The target was dephospho-CoA kinase from the Parcubacteria group.

Target sequence: MKTIIGIIGTVGSGKDTVAEYISNKLTISTFQISQPLKDIAKERGIKPTRENLIKIGSDLVKENGAGFLVKLLVDKIPEDLIIITGIRVTEVIDYIRKNYNLILLAITAEPKIRFKRCILRNKLGEAKTLTEFIENEQKENSPPNTQRLFECLNLANYSISNNDDLKILFQKVDEFLRLKKLSTLLN

Starting minibinder: SELKEFIQAMLEYAEDGNLEEYADVFLEILKDDGFSDEQIAEVKSAIDSYIETGNPEGLEELKESV

Co-folded model of the target and the binder:
Amino acid sequence: MKTIIGIIGTVGSGKDTVAEYISNKLTISTFQISQPLKDIAKERGIKPTRENLIKIGSDLVKENGAGFLVKLLVDKIPEDLIIITGIRVTEVIDYIRKNYNLILLAITAEPKIRFKRCILRNKLGEAKTLTEFIENEQKENSPPNTQRLFECLNLANYSISNNDDLKILFQKVDEFLRLKKLSTLLN
Amino acid sequence: SELKEFIQAMLEYAEDGNLEEYADVFLEILKDDGFSDEQIAEVKSAIDSYIETGNPEGLEELKESV
């Protein structure tokens, strides 16, 4: 049975830094949940705009159920231990837990810290204040939108706060790997 | 320095044509990070000069001085 390390987190939490660290430490591959949508767009000759990818995903869910995107991604991956990123709906978590061994890791950070990180990396989007940044995240993860990132965070098996420097972050990740008995795979 | 990183980000926003829209965001972050009023005033003056003239030279010079 495959083991999947699901890494979820808010924008600017450091979730991608953690995914890269674990990938390098365990010598395992990382996959984005959305990759099959991009592959389908290419196959159909559809420009992979956000609007077009959302449409493809919605149609797939209507035709095949909420977990189908996971199936498309994972069926072509031969490895027994992988990282999946980009999970933003609880139905994906439920499907992975039903069909695979899921270790779901949440990466969090204070909104003020995430806001600063986002502006320094030119990833702030439309928000021009901390209040707008927080409000935009709430809207994106609430009806009528389909994303439920905050609900996904509440489903995590383990949570790491990233409000400090990288050394402290990586120490917390090393402890997570030890507790889940993943660090012994390399030693 | 940390201030140098902020000024470099500002130059990237200027290159994209977006710095004027985000100037207040940068200044607020500098206040929250505990930079002095004098440092914030220098950054604000450099941003204002860029907005007025379209010339980022003041920001570039400030980046190299910190």
């Amino acid at each position: 049975m495959k083991t999947i390390i699901g890494i979820i987190g808010t924008v600017g939490s450091g979730k991608d830094t953690v995914a890269e660290y674990i990938s390098n430490k365990l010598t395992i591959s990382t996959f984005q949940i959305s990759q099959p949508l991009k592959d389908i767009a290419k196959e159909r000759g559809i420009k992979p705009t956000r609007e077009n990818l959302i449409k493809i995903g919605s149609d797939l869910v209507k035709e095949n159920g909420a977990g189908f995107l996971v199936k498309l991604l994972v069926d072509k991956i031969p490895e027994d231990l992988i990282i999946i990123t980009g999970i933003r709906v609880t139905e994906v978590i439920d499907y992975i837990r039903k069909n695979y061994n899921l270790i779901l890791l949440a990466i969090t950070a204070e909104p003020k810290i995430r806001f600063k990180r986002c502006i320094l990396r030119n990833k702030l989007g439309e928000a021009k204040t901390l209040t707008e940044f927080i409000e935009n995240e709430q809207k994106e993860n609430s009806p009528p939108n389909t994303q439920r990132l905050f609900e996904c965070l509440n489903l995590a098996n383990y949570s790491i706060s990233n409000n400090d420097d990288l050394k402290i972050l990586f120490q917390k990740v090393d402890e997570f790997l030890r507790l889940k008995k993943l660090s012994t795979l390399l030693n | 320095s940390e201030l140098k990183e902020f000024i470099q980000a500002m130059l990237e926003y200027a290159e994209d044509g977006n710095l004027e829209e985000y100037a207040d965001v940068f200044l607020e972050i500098l206040k929250d990070d505990g930079f002095s009023d004098e440092q914030i005033a220098e950054v604000k003056s450099a941003i204002d000069s860029y907005i007025e003239t379209g010339n980022p030279e003041g920001l570039e010079e400030l980046k190299e001085s910190v």

Nothing here was measured: every structure and every outcome is a computed prediction.

Round 1 tried N18R+L30M, and given these mutations, the binder was predicted to bind the target better. On the binder's second helix, N18 had made no lasting contact, whereas the longer arginine reached a target loop and hydrogen-bonded to N122. Binder position 30 stayed out of the interface either way, so arginine seemed the likelier contributor, though it was not tested alone. The variant became the incumbent, the design to beat.

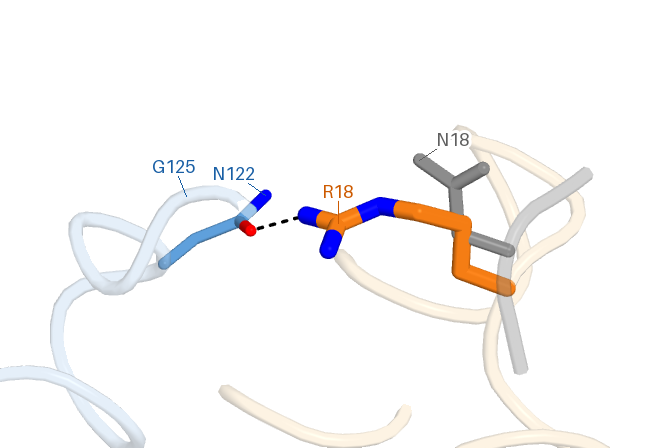
N18R beside target N122 and G125, with the old side chain in gray, the new one in orange and target residues in blue. The close-ups each come from a single predicted structure, whose polar contacts are dashed; the text counts only contacts that most of the models share.

Round 2, F26V+D33E, amounted to a predicted setback. Binder F26 had rested against target I119, and binder D33 had formed a salt bridge with target K116. The variant could not be placed reliably, so its contacts were unknown. Valine may have been too short to cover I119, or the longer glutamate may have misaligned the charge pair.

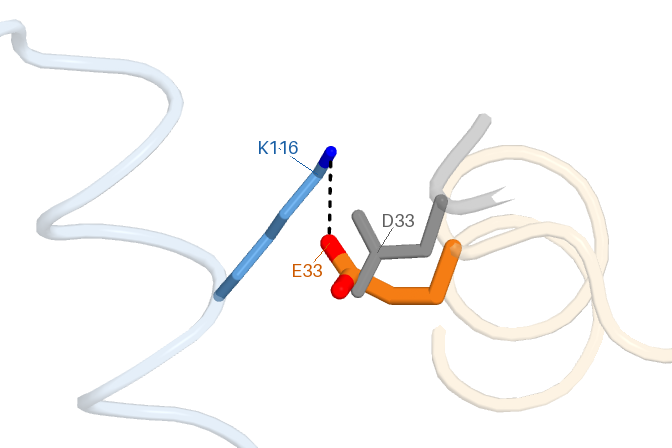
The binder's D33E mutation next to target K116.

Round 3 set E21K+Y22E against the incumbent, and the advantage in predicted binding went to the incumbent by a wide margin. Binder E21 had paired with the positive charge of target K128, while binder Y22 lay against that lysine and hydrogen-bonded to the backbone of target G125. No trustworthy pose emerged. Plausibly, the new lysine repelled K128, and glutamate could not replace the tyrosine's ring and hydroxyl.

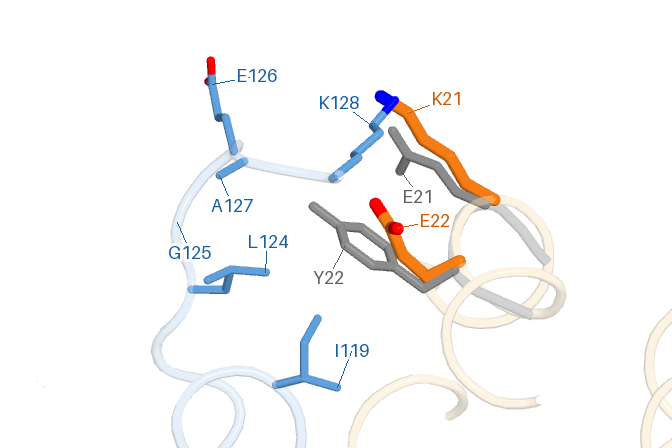
E21K+Y22E overlaid on the earlier design's pose, near target I119, G125 and K128.

In round 4, the Y13M+D33R variant's predicted affinity fell sharply. Y13, on the binder's first helix, had nestled against target I119 and N122 and hydrogen-bonded to the I119 backbone. Methionine cannot donate that bond, and arginine at binder position 33 would face target K116 with a like charge. Either could have hurt, but the variant's placement was too uncertain to tell.

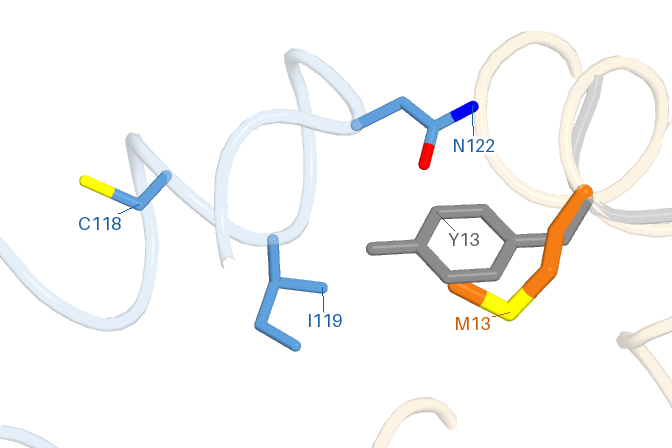
Y13M superimposed on the earlier pose, with target C118, I119 and N122.

Round 5's A9W+Y22W variant was expected to bind far less strongly. The binder's small A9 had sat against target L120, where tryptophan may have had no room. At binder position 22, tryptophan kept an aromatic surface but changed its shape and removed the hydroxyl suited to the target's G125 backbone. Without a dependable pose, both explanations remained guesses.

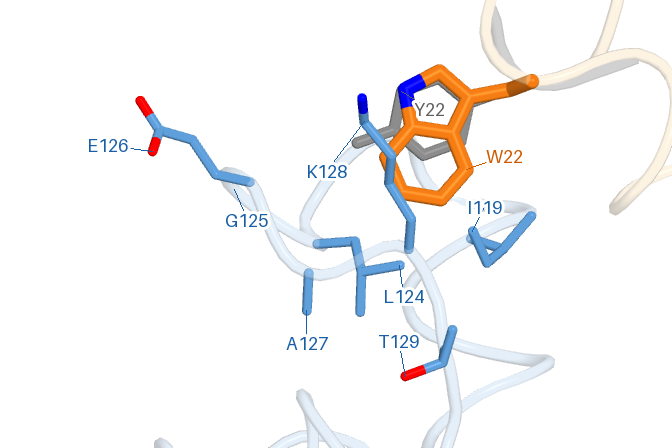
Y22W laid onto the earlier pose, beside target I119 and the stretch from L124 to T129.

Following D16N+Y22E in round 6, the modelled complex was much less stable, with no convincing bound arrangement. Binder D16 had hydrogen-bonded to target N122, something asparagine could in principle still do. Suspicion therefore fell more on Y22E, which again took the aromatic ring away from target K128 and had now featured in two heavy losses.

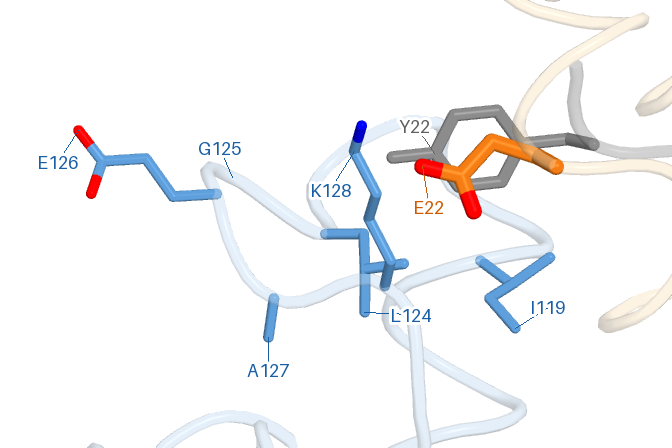
Y22E facing target I119 and loop residues L124 to K128.

Given Y13F+V25F in round 7, the binder was predicted to bind far worse. Phenylalanine preserved the ring of binder Y13 but lacked the hydroxyl for bonding to the target's I119 backbone. Binder V25 had fitted against target F115 and I119, where a bulky ring might have caused crowding. The variant found no reliable pose, leaving the two effects unresolved.

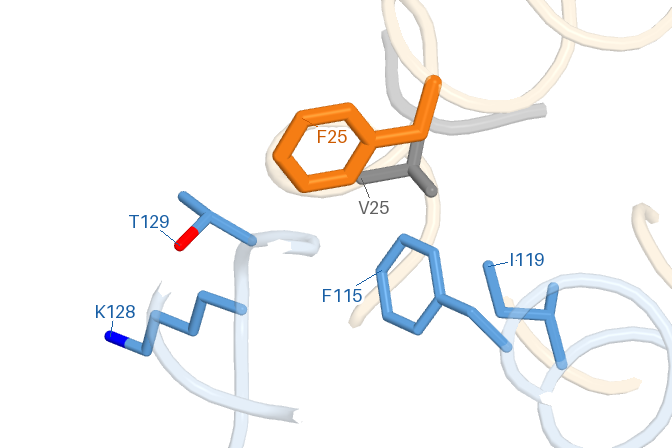
V25F among target F115, I119, K128 and T129.

The computed verdict on round 8, Y22S+D32N, was a setback. Serine retained a hydroxyl but was probably too short to reach the target's G125 backbone or cover K128 as tyrosine had. Asparagine removed the charge behind binder D32's salt bridge to target K112. Where the new side chains ended up could not be established.

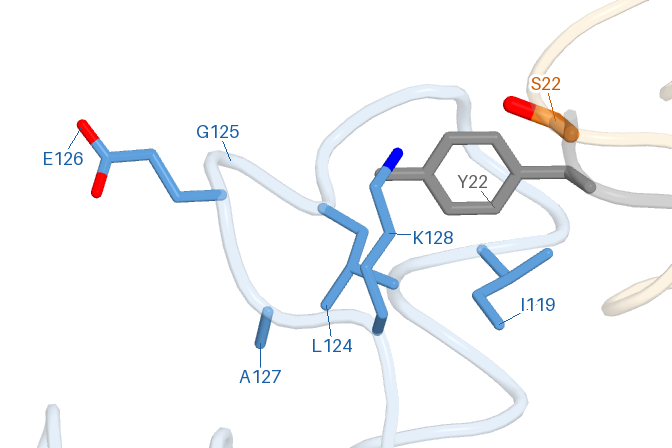
Y22S with target I119 and the loop containing G125 and K128.

Round 9 matched A9W+Y13L against the incumbent, and predicted binding strongly favored the incumbent. Binder position 9 again presented a large ring where alanine had met target L120, and leucine gave up the tyrosine's ability to bond to the target's I119 backbone. No credible pose was found, but the result suggested that hydrophobic character alone was not enough here.

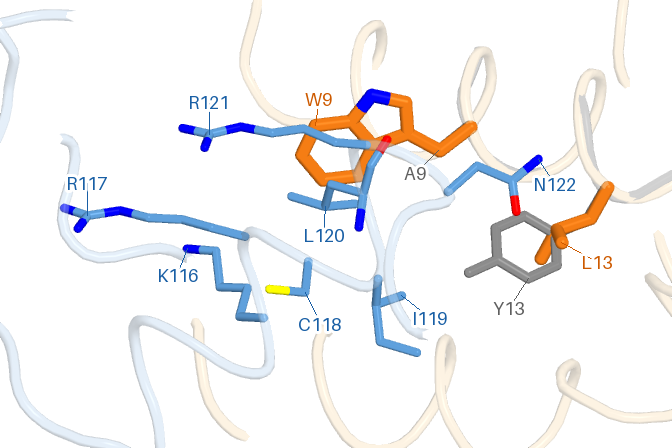
A9W+Y13L overlaid on the earlier pose, along target residues K116 to N122.

In round 10, the D16Y+D32Y variant's predicted affinity was roughly maintained. Binder Y16 only grazed target N122, losing the aspartate's hydrogen bond, and binder Y32 gave up the salt bridge to target K112. Elsewhere, binder E5 settled against target L120 and binder I29 against target F115, perhaps compensating. Neither aspartate looked indispensable, but the incumbent stayed.

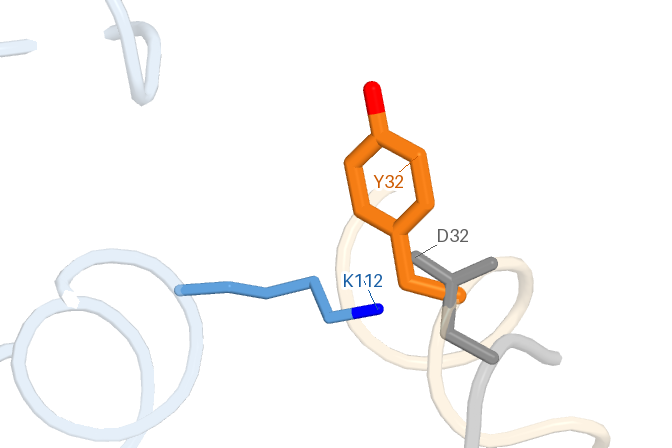
The binder's D32Y mutation near target K112.

Round 11's E12S+E28Q variant was expected to bind more strongly. On the binder's first helix, E12 had only brushed target N122, while the shorter serine hydrogen-bonded to it. Binder R18 also gained a bond to the target's G125 backbone. Binder position 28 made no persistent contact before or after, so a better fit to the loop was a reasonable explanation, although shedding negative charge could also have mattered. Both mutations were carried forward.

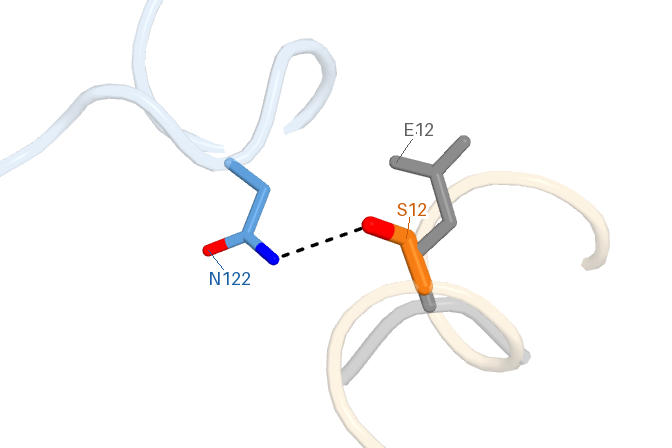
The binder's E12S mutation beside target N122.

After D16E+R18K in round 12, the complex was predicted to be less stable. Both mutations conserved charge, and both new side chains still hydrogen-bonded to target N122. What disappeared was binder R18's bond to the target's G125 backbone. Arginine's broad, branched tip may have suited this loop better than lysine's single amine, though the longer glutamate could have shared the blame.

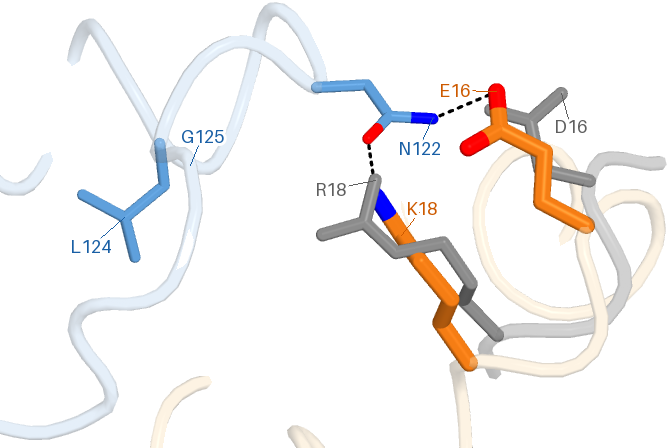
D16E+R18K alongside target N122, L124 and G125.

With V25T+I29L in round 13, the binder was predicted to bind better. Threonine is about the size of valine but carries a hydroxyl: it kept the contacts with target I119 and K128, touched F115 and added a hydrogen bond to the K128 backbone. One helical turn along, binder L29 retained the isoleucine's contacts with target K116 and I119 and also reached F115. These modest changes apparently refined the fit, and they entered the incumbent together.

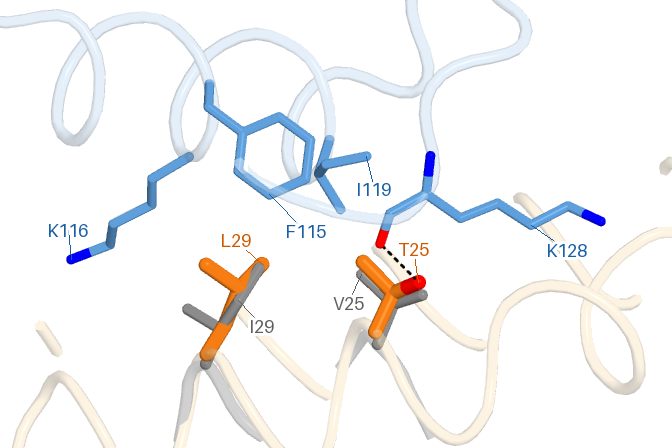
V25T+I29L against target F115, K116, I119 and K128.

Round 14, R18N+F26M, came out as a large predicted setback. Returning binder position 18 to asparagine erased its hydrogen bond to target N122. Methionine still touched target I119, but binder Y22 lost contact with that residue, and binder T25 stopped packing against target K128. This fitted the idea that arginine mattered, although removing the phenylalanine ring might also have loosened its neighbors.

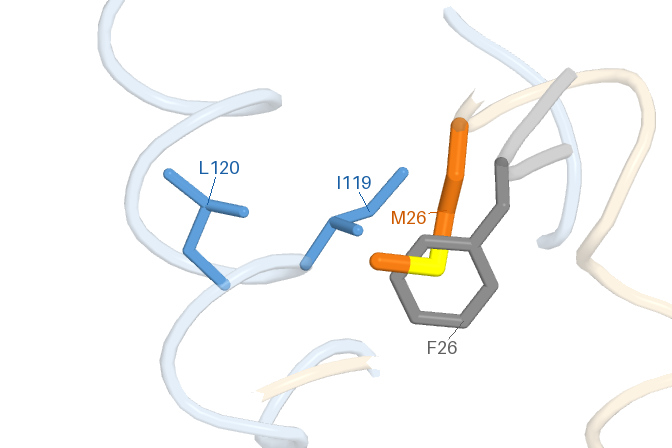
F26M next to target I119 and L120.

Round 15 put E5R+F26Y up against the incumbent, which held a large advantage in predicted binding. Binder E5 had leaned on target L120, which arginine hardly reached. Binder Y26 stayed against target I119 and gained a hydrogen bond to its backbone, but binder Y13 lost its own bond there, hinting that the tyrosines competed. Binder Y22 and L29 also parted from target I119 and F115, respectively. A new hydrogen bond evidently did not guarantee a better interface.

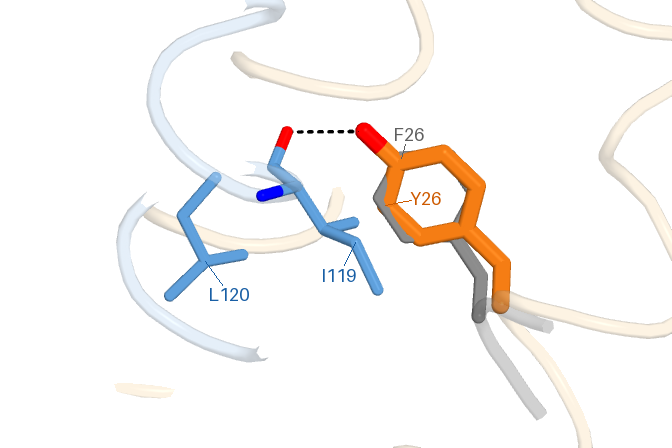
F26Y shown with target I119 and L120.

In round 16, the S45A+K63R variant's computed affinity was essentially unchanged. These positions lay on the binder's third and fourth helices, and neither engaged the target before or after mutation, which probably explained the tie. The mutations were not kept.

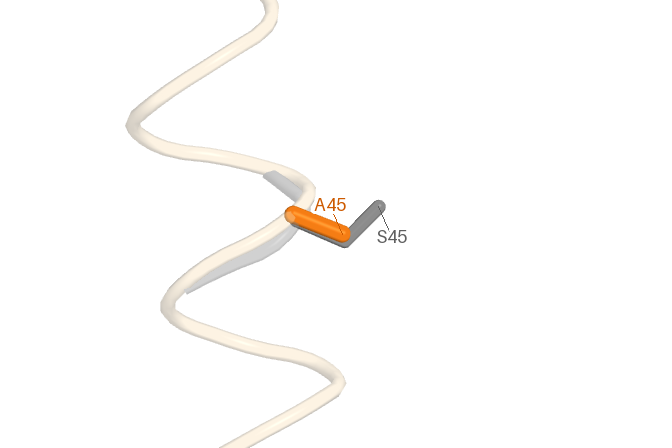
S45A on the binder, with no target residue near enough to draw.

Round 17's D16G+F26I variant was expected to bind less strongly. Glycine removed the hydrogen bond to target N122 and may have weakened the binder's first helix, while isoleucine scarcely reached target I119. Since the same hydrogen bond had been lost without a net penalty in round 10, poorer packing or glycine's flexibility seemed the likelier cause.

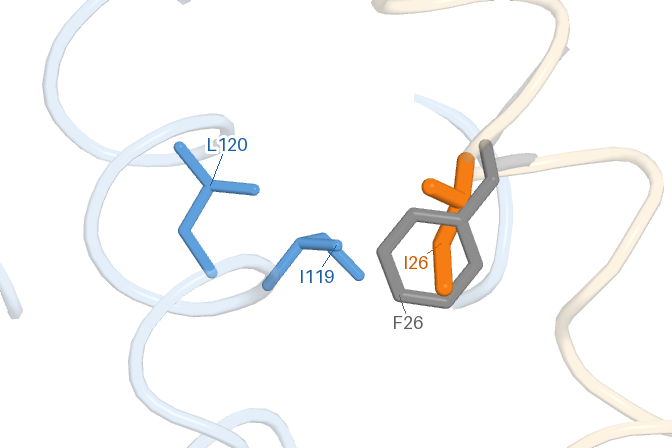
F26I near target I119 and L120.

Following F6I+E21S in round 18, the modelled complex was about equally stable. Binder I6 kept the contact with target L120 but not K116, and serine gave up the salt bridge to target K128. Binder Y13 and Y22 no longer packed against target I119, nor binder T25 against target F115, although Y22 picked up target L124. The contacts did not explain why so much loss cost so little. The incumbent was retained.

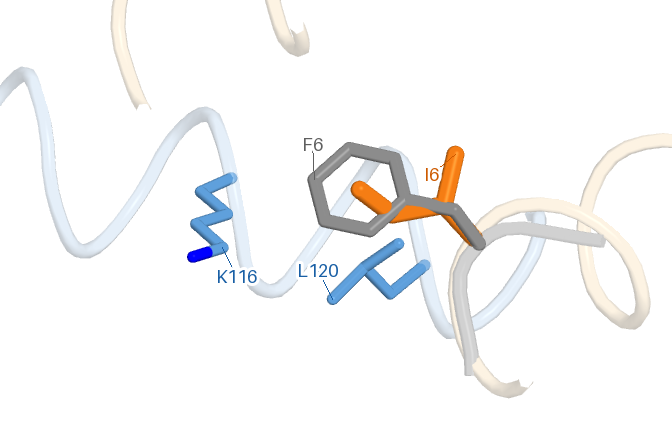
F6I beside target K116 and L120.

The best design overall was the one from round 13, carrying E12S+N18R+V25T+E28Q+I29L+L30M. It was predicted to bind far better than the starting minibinder, and its interface was modelled with confidence.

Final sequence: SELKEFIQAMLSYAEDGRLEEYADTFLQLMKDDGFSDEQIAEVKSAIDSYIETGNPEGLEELKESV

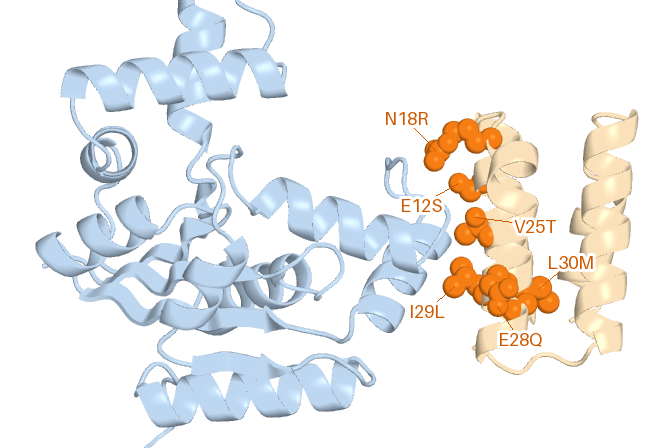
The whole final complex, with the target in pale blue, the binder in pale orange and side chains that differ from the start as orange spheres.

The predictions favored a binder whose first two helices covered the target's helical patch of F115, K116, I119 and L120 while hydrogen-bonding to the adjoining loop. On the binder, that meant tyrosines at 13 and 22, combining ring packing with bonds to the target backbone, plus phenylalanine at 26, a small residue at 9, and threonine at 25 paired with leucine at 29. The binder's polar S12, D16 and R18 gathered around target N122, and its D33 answered the charge of target K116.

The predictions went against variants that replaced either tyrosine or F26, put bulky rings at binder positions 9 or 25, or gave up R18 or D33. Binder positions 6, 16, 21 and 32 were more forgiving in at least one combination. Because mutations always came in pairs, these preferences were inferences, but they pointed toward preserving the binder's central aromatic residues and adding well-sized hydrogen-bond donors around them without displacing existing bonds.